Biochemist: The target is a DUF3846 domain-containing protein from Streptomyces: MPPITIASSDDHRFALIIQPTGAFRLLAWLPVSTPHHALCCDTARPVDLTTTLTLWIDQDAAAYGEKPNRAAHGLIQLYRPAPLPYVGNVVLTGTPDSDGTAAGLSRPQALALIDLYLDTATVGLMPRPRS

The starting nanobody, numbered sequentially like the target, is: QWQLVESGGGLVQAGGSLRLSCTASGRTDSIGSAGWYRQTAGNEREWVAYIFPEEFPLYADSVKGRFTISRDNAKNTVYLQMNSLKPEDTAVYYCAALLDDDVFPINLDNIDSWGQGTPVTVSS

Predicted structure:
């Protein structure tokens, strides 16, 4: 059993950011946290994946020369088929409240999402090219 | 001189247990995120377990329920408790760490530091 700080009831304190390289970060999601700050962009566009999970993208990322996020594309396809990957970093949060404020993910939500992402992405391996 | 030093490997019968340790020594920088990887001859290193700076361990499917990663920040040390070992767990185990970073690296080339490796052999 891992050492545990007393689990508070269901804190929605996490967000997941996936880079086009496939690397990801588990972000602390605080009351001041916003998707556009996490994406370092002017305007973050929401894409609802479920009633409790929202994807945020920088709609202008391609204009700035960012790369297609093929790593995230595999995960997103499980929820919402799209013909092309979104471009640049993507952020996953809970669904915005009635004020439009992006909710964080709970610890169980974040863990489940990471586990699913790792199942859909190449985990820690780089294929060796055939000569 | 910064380095990661693994210990705890060895020979064990199937069903047995081992505890691997990985200590950052030399410089006093904190370990950010850390993980364990393993490698058999002729294969790429395979991710085994990872721990973000706080309370978020992750495991590969092949080891879930059998292995537990933990950390002791006061000792700058990461542990891998390996229970219910199987012959297919035989590999050289490497500790990896990222200084001041909380990124899970998909590309192993992005890992800042690796230990020297500690062999684990599980006999039937």

Structural biologist: All the structures and binding outcomes we discuss are computed predictions, not measurements.

Biochemist: What does P105W+N107F do in the binder's CDR3?

Structural biologist: Neither original residue touches the target consistently. The pair is strongly disfavored by the calculation, and no reliable complex emerges. Losing proline's rigidity or adding two bulky rings may disturb the loop, but the effects can't be separated.

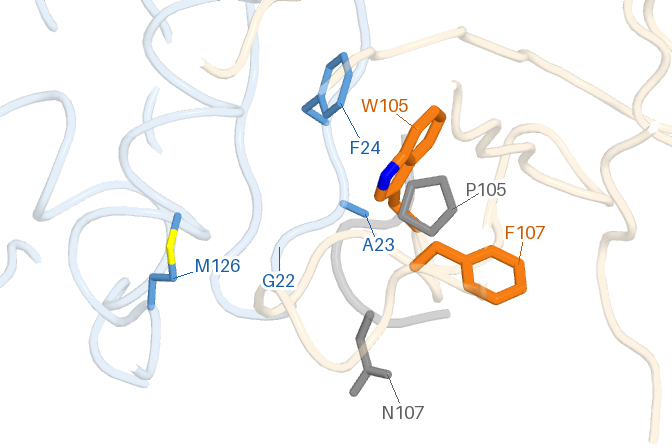
P105W+N107F near target G22, A23, F24 and M126, with old side chains gray, new ones orange and target residues blue. Each close-up shows one of several predicted models, with close polar atoms joined by dashes; some don't hold up in repeat predictions, and the text doesn't count them.

Biochemist: And F52T, in CDR2?

Structural biologist: F52 rests against target F24 and L26. Predicted binding is reduced, and the nanobody's placement becomes uncertain. Threonine is probably too small and polar to cover those hydrophobic side chains.

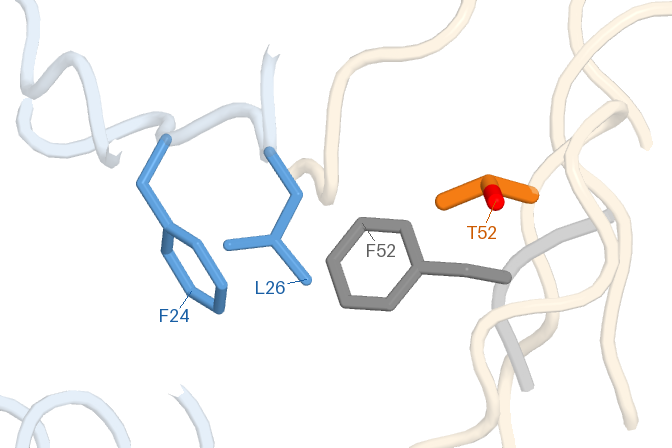
F52T beside target F24 and L26.

Biochemist: What about adding a hydroxyl nearby, with F56Y?

Structural biologist: F56 sits among target F14, L26, R107, A110, L111 and I114, where strands meet a helix. The edit is expected to reduce affinity sharply, and it gives no dependable pose. This largely nonpolar pocket likely has no room or hydrogen-bond partner for a buried hydroxyl.

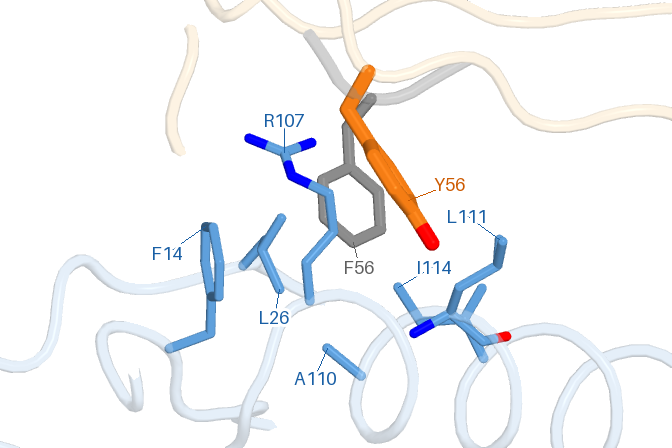
F56Y laid onto the parent's pose, among target F14, L26, R107, A110, L111 and I114.

Biochemist: How does P57I fare, one position along?

Structural biologist: P57 only grazes target L111. Predicted binding is essentially unchanged, so the parent stays. Isoleucine grazes the same residue. The pose shifts, adding a salt bridge from binder D100 to target R25 and a backbone hydrogen bond from binder D102 to target L26, without net benefit.

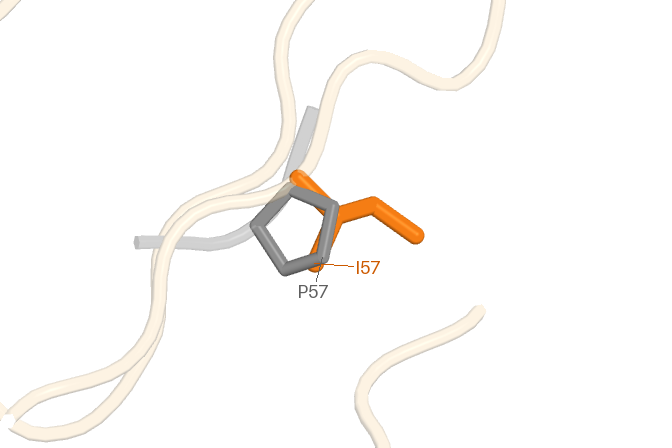
P57I, with no target residue close enough to draw.

Biochemist: Back in CDR3, what happens with I106N?

Structural biologist: I106 lies against target G22. Asparagine is predicted to diminish binding greatly, leaving no well-defined complex. A polar amide may give up water here without gaining compensating hydrogen bonds.

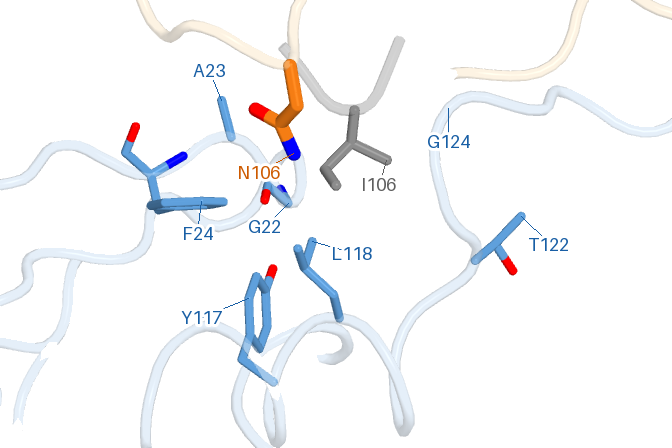
I106N laid onto the parent's pose, near target G22, A23, Y117 and L118.

Biochemist: And D102G+I106L, in the same loop?

Structural biologist: D102 forms a salt bridge with target R25, while I106 touches target G22. Predicted binding is greatly improved, and this variant becomes the parent. G102 just brushes target F24, R25 and L26, while L106 keeps G22 and adds target Y117 and A121. Target R25 now forms a salt bridge with binder D100 and a backbone hydrogen bond with binder D101. Glycine may let the loop settle while leucine extends the packing, but neither edit can take the credit alone.

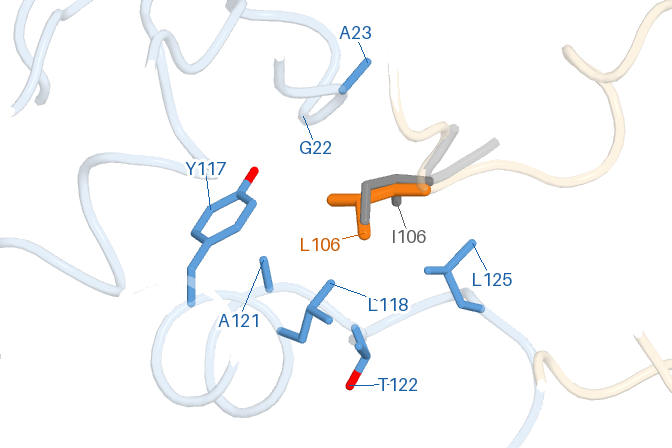
I106L with target G22, Y117, L118 and A121.

Biochemist: What does P105I do to this parent?

Structural biologist: P105, in CDR3, now lightly touches target A23. The calculation strongly disfavors the edit and cannot place the binder reliably. With so little direct contact, proline probably serves to shape the loop, which would also fit the earlier variant containing P105W.

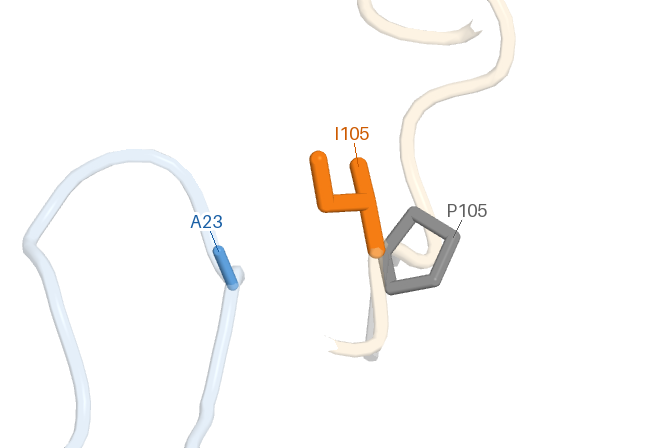
P105I beside target A23.

Biochemist: How about D101G+L106K?

Structural biologist: In CDR3, D101 has that backbone hydrogen bond to target R25, and L106 meets target G22, Y117 and A121. Predicted binding is much reduced, with no trustworthy pose. Lysine may put a charge on a nonpolar patch, or a second consecutive glycine may loosen the loop too much.

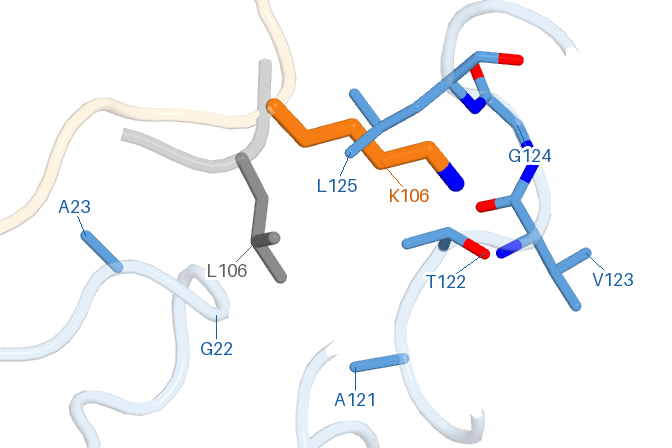
L106K laid onto the parent's pose, near target G22, A23, A121 and L125.

Biochemist: What if CDR3 carries F104R?

Structural biologist: F104 both packs against target F24 and pairs with it through a backbone hydrogen bond. Arginine is expected to reduce affinity severely, and the binding arrangement is unresolved. Its charged tip seems a poor replacement for a ring lying against another ring.

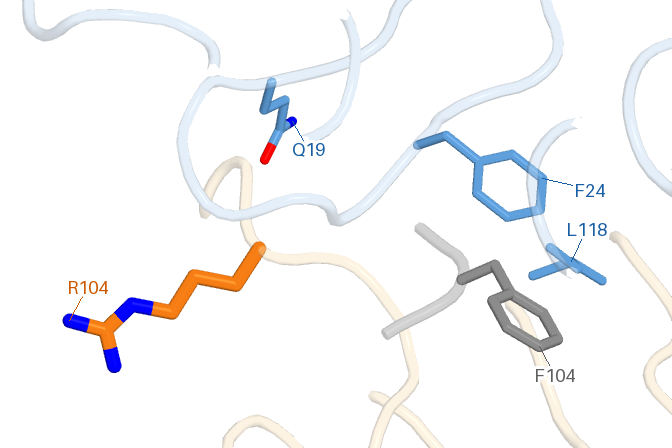
F104R laid onto the parent's pose, with target Q19, F24 and L118.

Biochemist: And F56Y+N107E, spanning both loops?

Structural biologist: F56 fills its pocket between the target's strands and helix, while binder N107 skims target L125. The combination is strongly disfavored by the calculation. E107 still skims L125, but Y56 retains only target F14. The pose shifts: binder F52 trades target L26 for R25, and binder V103 gains target A23 and F24. Binder E55 loses its backbone hydrogen bond to target R107, and binder D100 its salt bridge. Tyrosine is the likelier cause, given how it fares alone.

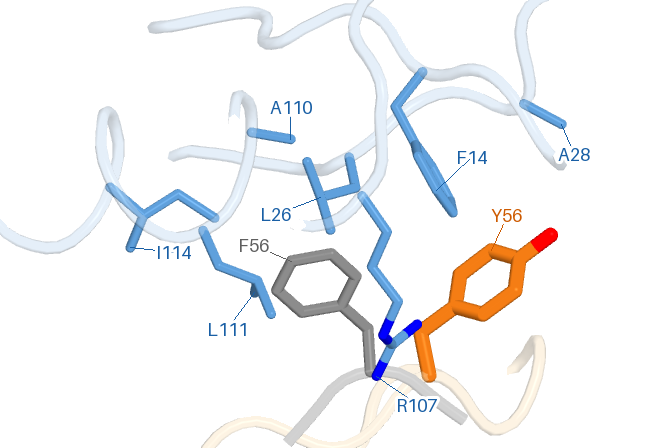
F56Y among target F14, L26, R107, L111 and I114.

Biochemist: What does P57S do in CDR2?

Structural biologist: In this parent, P57 makes only glancing contact with target R107. Serine is predicted to diminish binding substantially, and no clear pose results. Since isoleucine is tolerated in the starting design, the loop may need a nonpolar or conformationally restricted residue here rather than proline specifically.

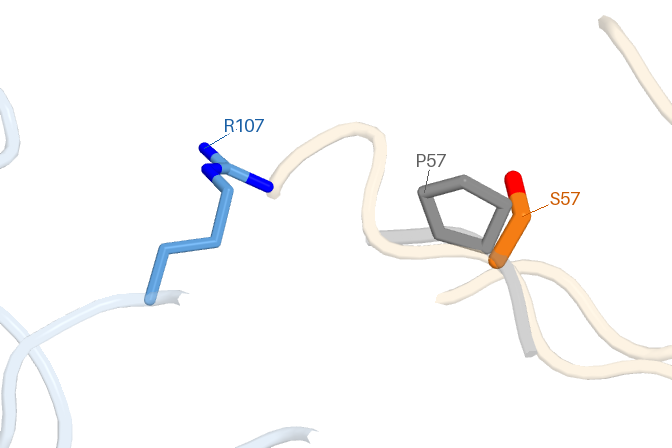
P57S beside target R107.

Biochemist: How does F104S+L106I compare?

Structural biologist: These CDR3 residues cover target F24 and the patch of G22, Y117 and A121, respectively. Predicted binding is sharply reduced, without a credible complex. Losing the ring is the likelier problem, as isoleucine merely restores the starting residue, though this variant doesn't isolate either edit.

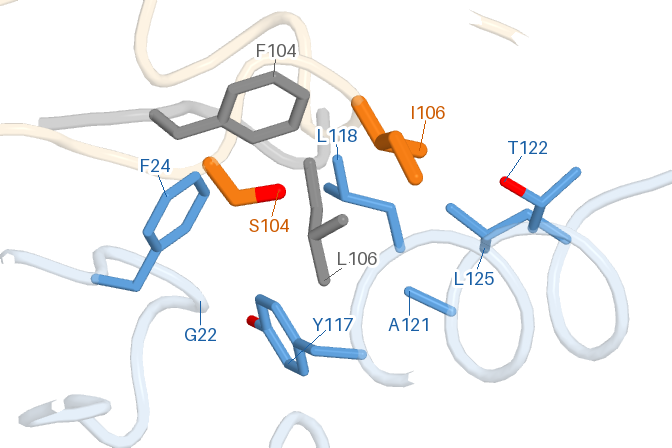
F104S+L106I with target G22, F24, Y117, L118 and A121.

Biochemist: What about L58M, in CDR2?

Structural biologist: L58 contacts target F24 and I114. Methionine is expected to reduce affinity markedly. It keeps I114 but loses F24, and its flexible, unbranched chain may be costlier to hold in place.

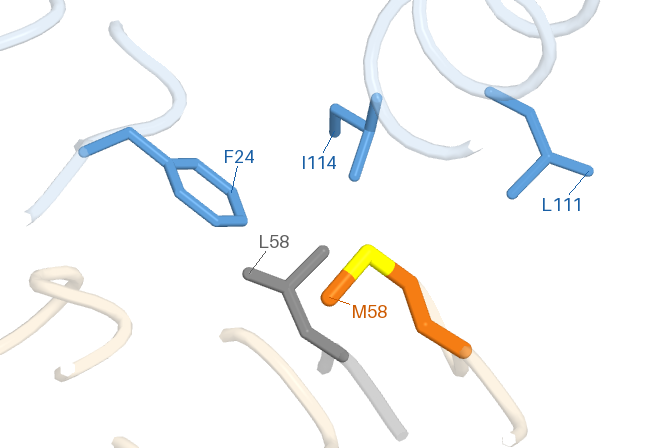
L58M near target F24, L111 and I114.

Biochemist: And L58I?

Structural biologist: It replaces the same leucine against target F24 and I114. This edit is favored by the calculation and joins the parent. Isoleucine also keeps only I114, so the contacts don't explain its difference from methionine. Branching next to the backbone may steady the local conformation.

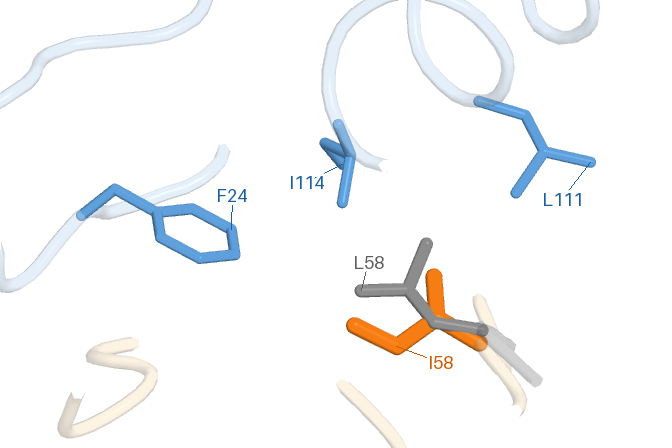
L58I near target F24, L111 and I114.

Biochemist: What happens with F104M?

Structural biologist: In the current parent, this CDR3 ring touches target L118 as well as F24. Predicted binding is greatly reduced. Methionine preserves the packing and backbone bond with F24 but loses L118, while binder I58 gains target F24 and binder L106 regains target Y117. Together with the arginine and serine variants, this suggests that a broad, rigid ring matters beyond hydrophobicity alone.

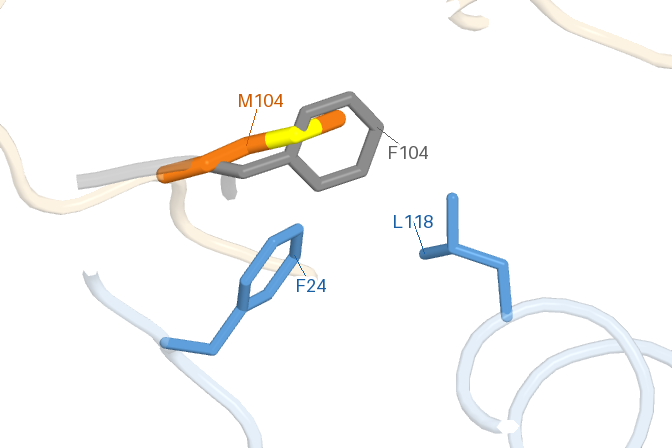
F104M beside target F24 and L118.

Biochemist: And L106A, also in CDR3?

Structural biologist: Here L106 lies against target G22 and A121. Alanine is predicted to boost binding, so it is carried forward. It nestles against target T21, G22 and A23. Backbone hydrogen bonds appear from binder G102 to target L26 and from binder E54 to target R107, although binder F104 loses target L118. A small nonpolar side chain may let the loop lie closer along the target's strand.

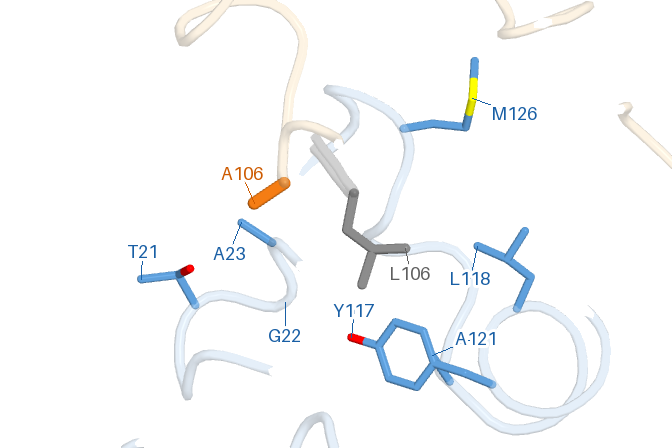
L106A with target T21, G22, A23 and A121.

Biochemist: What does E55D do in CDR2?

Structural biologist: E55 makes a backbone hydrogen bond to target R107. Predicted binding is about the same, and the parent is retained. Aspartate keeps that bond, which plausibly depends little on side-chain length. Binder F104 regains target L118, while binder G102 loses its bond to target L26.

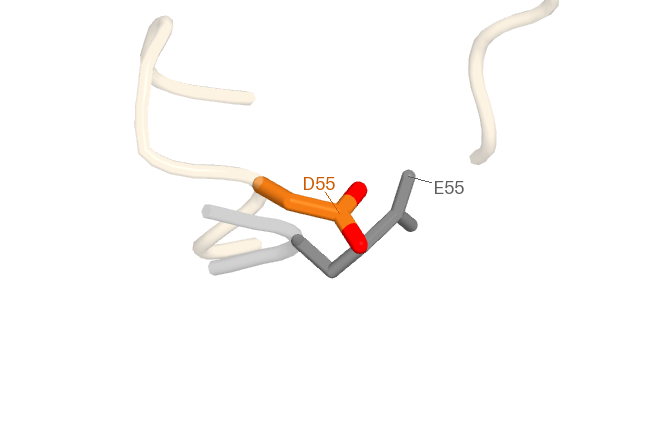
E55D, with no target residue near enough to show.

Biochemist: Which design is best overall?

Structural biologist: The one carrying L58I+D102G+I106A relative to the start. Its predicted binding is greatly improved, and its interface is modelled with confidence. Its sequence is: QWQLVESGGGLVQAGGSLRLSCTASGRTDSIGSAGWYRQTAGNEREWVAYIFPEEFPIYADSVKGRFTISRDNAKNTVYLQMNSLKPEDTAVYYCAALLDDGVFPANLDNIDSWGQGTPVTVSS

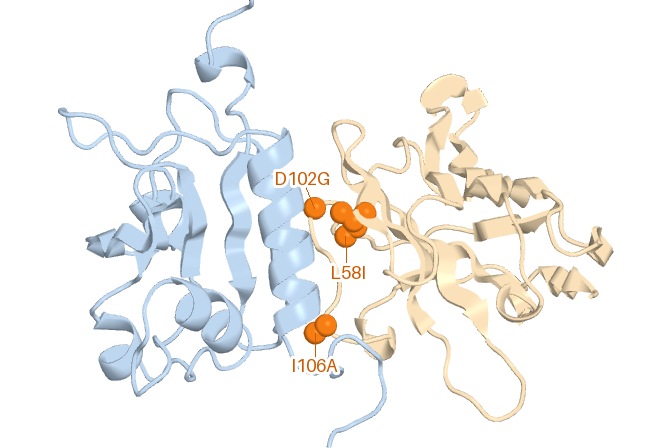
The whole final complex, with the target pale blue, the binder pale orange and side chains that differ from the start as orange spheres.

Biochemist: So what does this target want from a binder?

Structural biologist: The predictions favor phenylalanines on its hydrophobic surface: binder F52 against target F24 and L26, binder F56 in the pocket between strands and helix, and binder F104 on target F24. Beside them, isoleucine is preferred at binder position 58, facing target I114.

They also favor a CDR3 that follows the target's strand, with backbone bonds from binder G102 and F104 to target L26 and F24. Binder D100 supplies a negative charge for target R25, and position 106 does best with a small nonpolar residue against target T21 through A23. Proline is worth keeping at binder position 105, while position 57 tolerates proline or isoleucine, and 55 either acidic residue.

In the binder, the predictions argue against a hydroxyl on the ring at 56, giving up the rings at 52 or 104, serine at 57, methionine at 58, and polar or probably charged side chains at 106.